# A nanobody against a Prolixibacter DUF4348 protein

An aspartate sits in unusual company on this DUF4348 domain-containing protein from Prolixibacter: a charged residue beside a hydrophobic patch of tryptophan, isoleucine and cysteine. Our binder, a nanobody, reaches it with its CDR3 loop. All structures and binding outcomes here are computed, not measured.

Target: MGLLWLGLPGCHTKKEAVNASKTGQEETVTTKSKNKTVEDFDQFYNRFHADSTFQMSRLRFPIEGASVDVDGTEKWTKQNWLIMKTKIYDIDTTQYKVTYHKTPTEFTQHVWLPDTGFSSQIRFELVGKKWYLVYCLDENL

Starting nanobody: QLQLVESGGGLVQAGGSMRLSCAASRNIRNFLVGWHRQAPGKQRELVAKILRGRTDYADSVKGRFTISRDNTKNTVYLQMNSLKVEDTAVYYCAASTALNPDPYWGQGTQVTVSS

Computed backbone of the complex, before any changes:
Amino acid sequence: MGLLWLGLPGCHTKKEAVNASKTGQEETVTTKSKNKTVEDFDQFYNRFHADSTFQMSRLRFPIEGASVDVDGTEKWTKQNWLIMKTKIYDIDTTQYKVTYHKTPTEFTQHVWLPDTGFSSQIRFELVGKKWYLVYCLDENL
Amino acid sequence: QLQLVESGGGLVQAGGSMRLSCAASRNIRNFLVGWHRQAPGKQRELVAKILRGRTDYADSVKGRFTISRDNTKNTVYLQMNSLKVEDTAVYYCAASTALNPDPYWGQGTQVTVSS
């Protein structure tokens, strides 16, 4: 459900929200022959958060960014990686501030608690025909 | 993944003290850690939380409870002083990050305060 229809006025206008699709756009990837082998981001993103083995296979080590606090910085490894299970769309926005930006080749997300140094930033990139997590900054400053 | 194990609960007389521990299976330096409690027939409520050195407490426990952490042991503590019968509850440890804001929960430890 979330598919835009031809001729529809687009997504609901109930929020100014930065929707997952900027006009609620979800492309039907199967209609573009030049894209038939390129992995769809939304399908990747759902599976990424649902399947931990799949998630680990899509971490492009060495991941840029780090786990950072006032006592130091720790680079990401397979051993210290904590499986992500909450999609940006499911985060409780009464407590957290959330922004994200989607392009054909990148998806970035930023989550933080206001007035604190508690935040995260993530970037996924299309590398060849598959999506990978390539950047993760986790801060508790 | 992350496992949290609470300990230190039990029976204590009103006015007494008790220290709860939440041991984590890994480094939790970057985690927001909280203690919650659920009394019989009531909803789970936040009791105390710690984010680095910043602490916050529910009004009902301010001045009596202290949350602290020992990063060398991957452990967070709840020191409970001047206990009251209404502090009787199952106490749960919760931990989250900004990457994964839905918390990991421990199994809980029972605290019973007798008059």

Numbering runs sequentially along each chain, not by an antibody scheme. Each step makes paired replacements in the working design, the best nanobody so far, and is compared with it.

## CDR3 and the patch around D138

The first step is S96D+L99R, both in CDR3. S96 only grazes target Y96 and F118, while L99 lies against target W76, S120, I122, C136 and the aspartate, D138. Carrying this pair, the binder is about unchanged in predicted binding, so the start stays. D96 hydrogen-bonds to target Y96 and R99 forms a salt bridge with target D138, but losses elsewhere, including binder A98's backbone bond to target S120, may offset these gains.

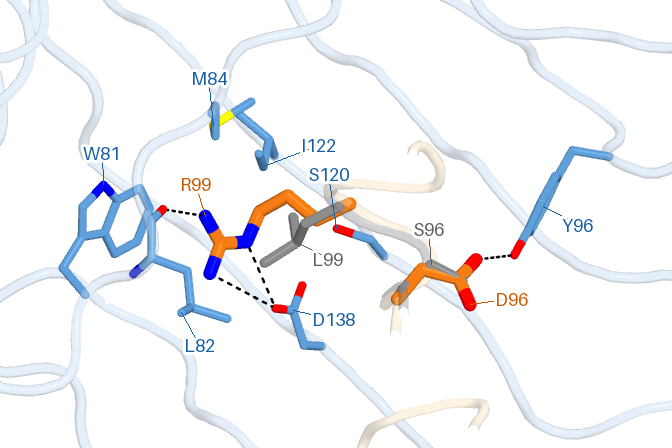
S96D+L99R near target Y96, I122 and D138, with old side chains gray, new ones orange and target residues blue. Here and below, any dashes link polar atoms that lie close in one sampled model; the discussion ignores those that don't recur across predictions.

## Around target F118

In R26A+L51W, CDR1's R26 initially hydrogen-bonds to the target N80 backbone, and CDR2's L51 rests on target T116 and F118. Honestly, the prediction looks like a wash, and the pair is set aside. A26 has no steady contact, and the larger W51 keeps leucine's partners, suggesting that its extra surface finds little to do.

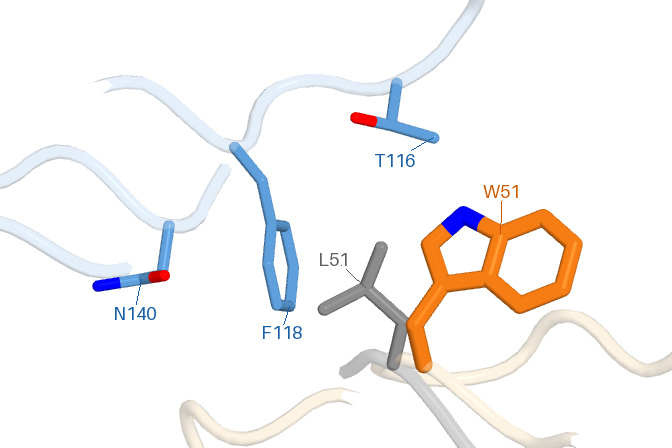
L51W beside target T116, F118 and N140.

L32P+L51F changes CDR1 and CDR2 leucines that both touch target F118. Should these replacements be made, recognition is predicted to deteriorate sharply. Both still touch that ring, and F51 adds target L113, but the binder shifts and its R29 loses a salt bridge to target D69. Proline may distort the base of CDR1, though its effect is not isolated.

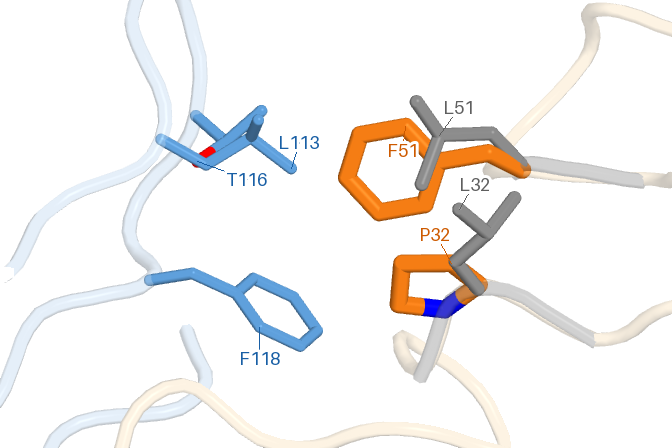
L32P+L51F near target L113, T116 and F118, with the old binder laid onto the new pose.

T97I+D102W alters CDR3, where T97 skims target F118 and D138, and D102 hydrogen-bonds to target T86. Computed affinity turns out far lower. No reliable bound arrangement emerges, so contacts cannot explain the drop.

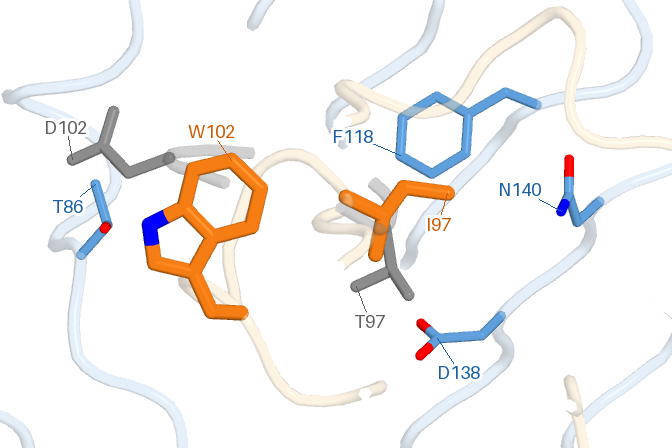
T97I+D102W with target T86, F118 and D138.

## CDR2 and the target's C terminus

R52S+S96D replaces CDR2's R52, which leans on target N140, and the scarcely engaged S96. Introduced into this binder, the pair is a predicted improvement and enters the working design. S52 nestles against target V70 and N140, hydrogen-bonding to their backbones, while D96 bonds to target Y96. A small polar side chain may let CDR2 approach more closely, although either replacement could supply the gain.

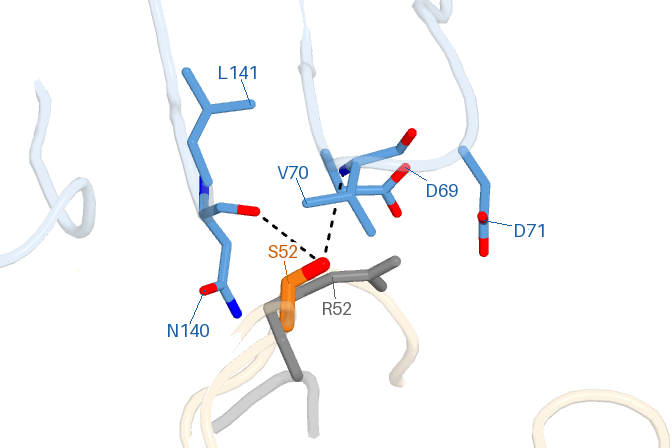
R52S among target V70, N140 and L141.

L51Q+L99S removes leucines from target T116 and F118 and from the patch around target D138. With these replacements, the binder improves in modelled binding, and both are carried forward. In a shifted pose, Q51 still touches target F118 while hydrogen-bonding to N140 and the L141 backbone, which binder R54 now also reaches. S99 hydrogen-bonds to target D138. Both new residues plausibly satisfy polar groups that a leucine side chain cannot.

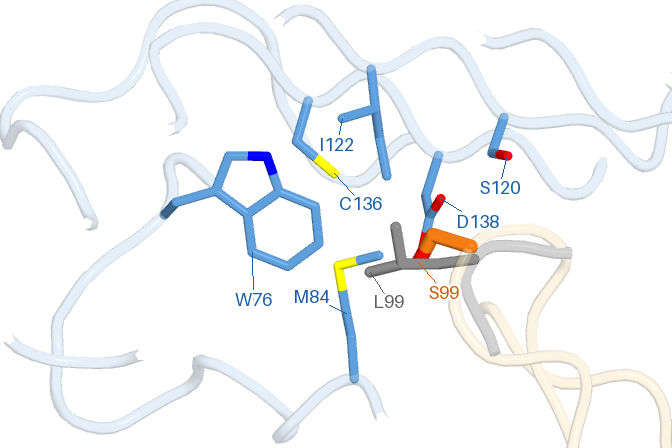
L99S near target W76, I122, C136 and D138.

Q51L+P101Q replaces that hydrogen-bonding glutamine along with CDR3's P101, which sits on target I91 and Y96. This variant looks like a predicted step backward. The pose moves, L51 returns to target T116 and F118 without glutamine's hydrogen bonds, and Q101 keeps proline's partners while adding target T86. Lost bonds to the target's C terminus or a looser CDR3 could be responsible.

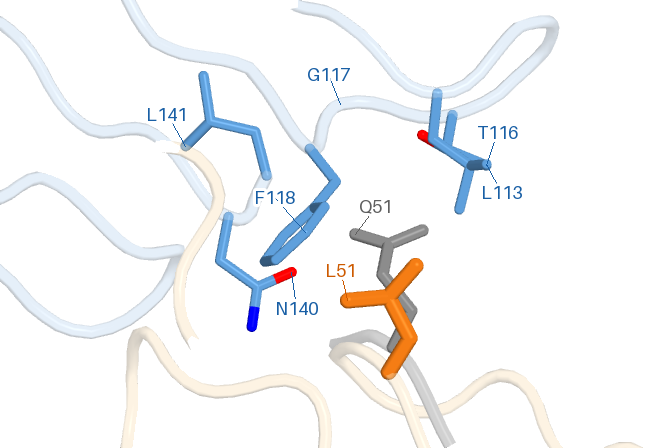
Q51L beside target T116, F118, N140 and L141.

S52R+S99L restores starting residues where S52 touches target N140 and L141 and S99 bonds to target D138. With this pair in place, recognition is expected to deteriorate. R52 still engages the target's C terminus, while L99 meets target M84, S120, I122 and C136. Giving up serine's hydrogen bonds to the aspartate may cost more than the hydrophobic contact returns.

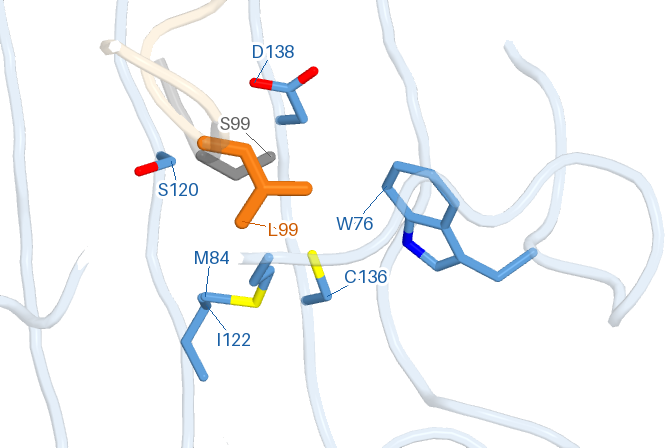
S99L among target M84, S120, I122, C136 and D138.

L32I+D102E changes L32, which contacts target F118, and D102, now only brushing target T86. Predicted affinity comes out about the same, and the working design stays. I32 and E102 keep the same partners, as might be expected of replacements that preserve hydrophobicity and charge.

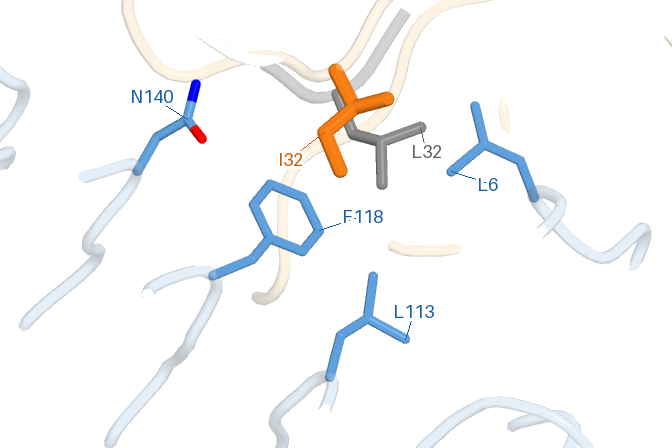
L32I near target L113, F118 and N140.

## The tip of CDR3

S99L+P101Q replaces the serine bonded to target D138 and the proline on target I91 and Y96. Together they are a predicted setback for binding. The binder repositions: L99 touches target M84 and makes backbone bonds with K85 and T86, while Q101 also turns to target T86. Leaving both earlier footholds probably outweighs these new bonds.

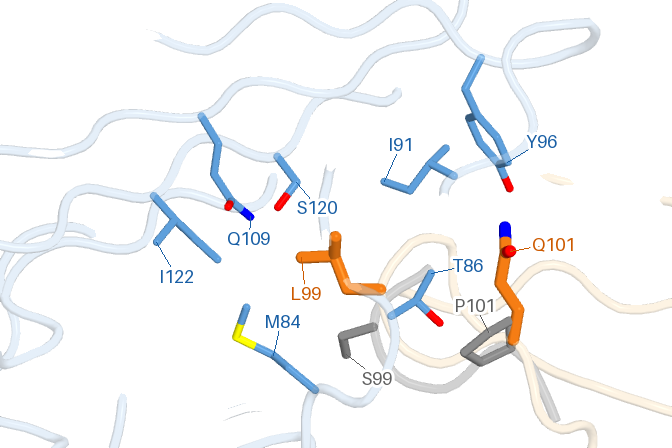
S99L+P101Q near target M84, T86, I91 and Y96, with the old binder laid onto the new pose.

Before Q51N+S99M, Q51 spans target F118, N140 and L141, and S99 bonds to target D138. Carrying the pair, the binder is impaired in predicted binding. The shorter N51 retains only target N140. M99 spreads across the hydrophobic patch and keeps a backbone bond to target D138, but lacks serine's hydroxyl. Reduced reach at 51 and reduced polarity at 99 are both plausible causes.

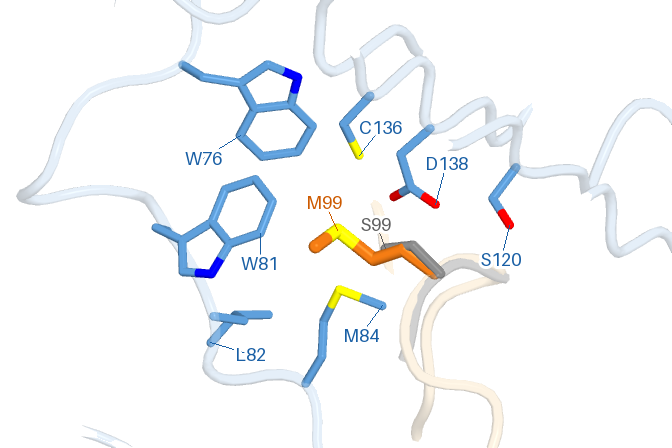
S99M among target W76, W81, M84, C136 and D138.

A98P+S99R changes that same serine and neighboring A98, which lies on target F118, S119 and S120, with a backbone bond to the last. In the model, this variant looks like an improvement, and it becomes the working design. As the pose shifts, P98 extends the packing to target Y96 and V111. R99 runs along target W81, M84, I122 and C136, hydrogen-bonds to the L82 backbone and forms a salt bridge with D138.

Arginine's hydrocarbon stem and charged tip seem suited to this mixed surface. Yet it makes the same contacts in the first step without a net gain, so proline or the intervening replacements probably matter too.

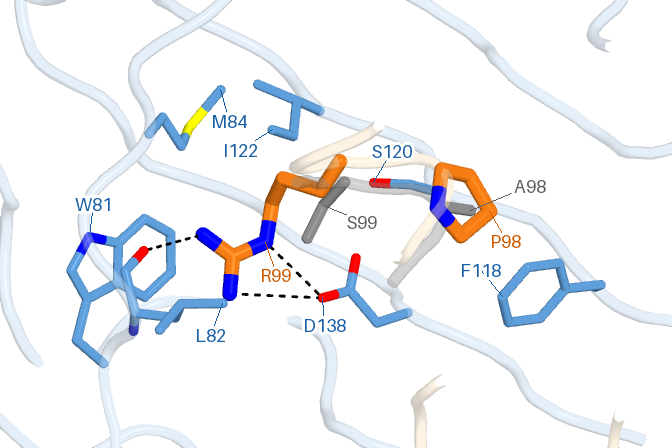
A98P+S99R with target W81, L82, F118, S120 and D138.

## CDR1 and the rest of the contact surface

F31V+S52D replaces CDR1's F31, resting on target L82, and S52, against target N140 and L141. Once both are made, recognition is predicted to fall steeply. V31 and D52 hardly reach the target, and binder P98 loses target Y96 and V111. Valine may be too short, and aspartate may be unwelcome near the target's acidic D69 and C terminus.

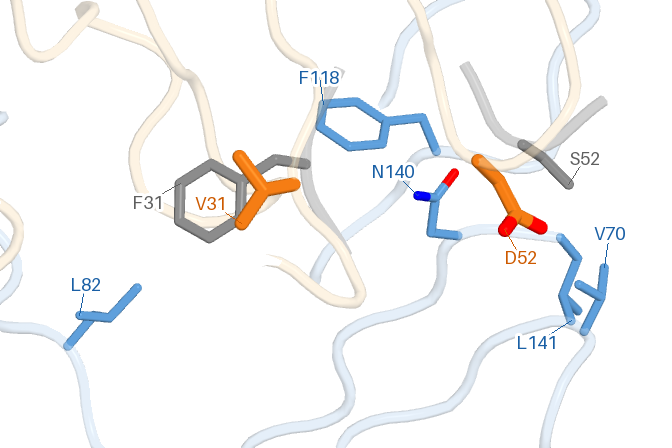
F31V+S52D near target V70, L82, N140 and L141.

In R54Q+P101M, the outgoing R54 touches target T116 and bonds to the L141 backbone, while P101 contacts target T86, I91 and Y96. Modelled affinity turns out much lower. Q54 merely grazes target T116, and M101 keeps target I91 and Y96 but not T86. Losing arginine's reach, proline's rigidity or both could explain it.

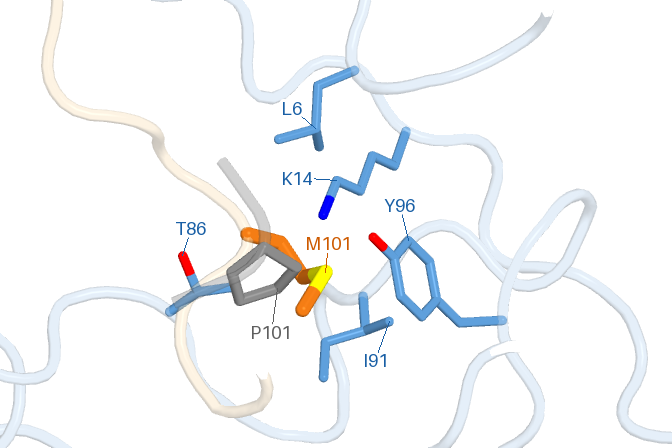
P101M beside target T86, I91 and Y96.

N30F+Y104I changes CDR1's N30, which bonds to target S67 and touches N140, and CDR3's Y104, which lies on target L82. In this binder, the pair is a computed setback. F30 covers target S67, V68, D69 and E74 in a shifted pose, while I104 finds no stable partner. A nonpolar ring beside acidic residues may be poor compensation for the lost contacts.

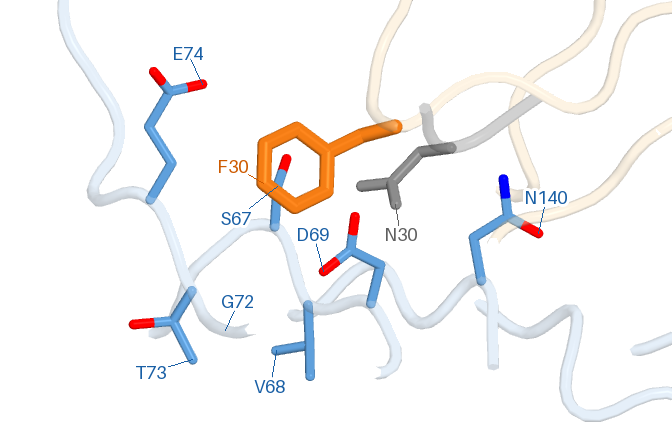
N30F against target S67, V68, D69 and E74.

S52Y+R99G enlarges the serine beside target N140 and L141 and removes the side chain bridging to target D138. Carrying both, the binder is severely impaired in predicted binding. Y52 contacts target D69, V70 and N140, but G99 offers only a backbone bond to target D138. Vacating the patch is a likely cost, and tyrosine may also disturb CDR2, where Q51 and R54 lose contacts.

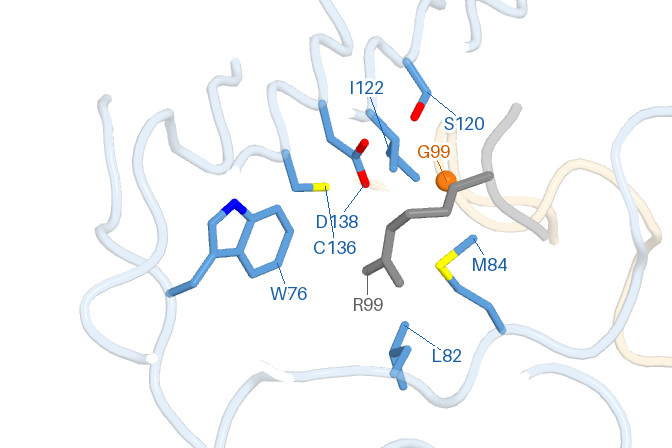
R99G near target M84, I122, C136 and D138.

## The whole interface

The best design carries L51Q+R52S+S96D+A98P+L99R relative to the start, and is predicted to bind far better.

Final nanobody: QLQLVESGGGLVQAGGSMRLSCAASRNIRNFLVGWHRQAPGKQRELVAKIQSGRTDYADSVKGRFTISRDNTKNTVYLQMNSLKVEDTAVYYCAADTPRNPDPYWGQGTQVTVSS

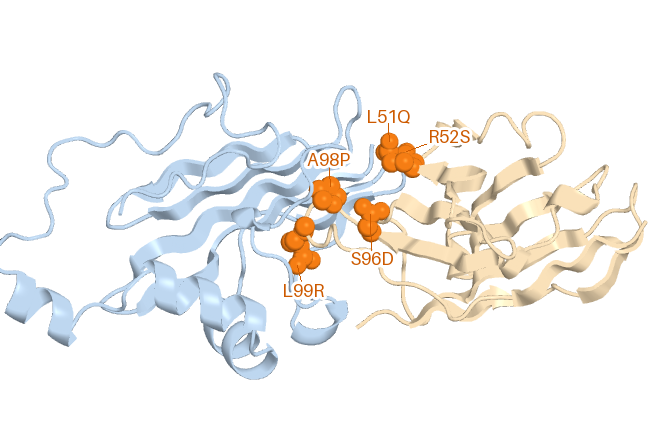
The final complex, with the target pale blue, the binder pale orange and side chains that differ from the start as orange spheres.

Because replacements come in pairs, preferences at single positions remain inferences. In CDR3, the predictions favor a residue at 99 whose side chain can pair with target D138: serine or, better when accompanied by P98, an arginine that also covers the hydrophobic patch. Binder D96 supplies a hydrogen bond to target Y96, and prolines at 98 and 101 fit against that same tyrosine.

In CDR2, they favor polar contact with target N140 and L141, from a long amide at 51, a small serine at 52 and an arginine at 54. They also favor keeping binder N30 for target S67, aromatic F31 and Y104 for target L82, and leucine or isoleucine at 32 for target F118.

The pairs predicted to bind worse argue against leucine, methionine or glycine at 99, bulky or charged residues at 52, proline at 32, the combination T97I+D102W, and replacing P101. Overall, the predictions favor covering this target's hydrophobic surface while giving its polar groups partners.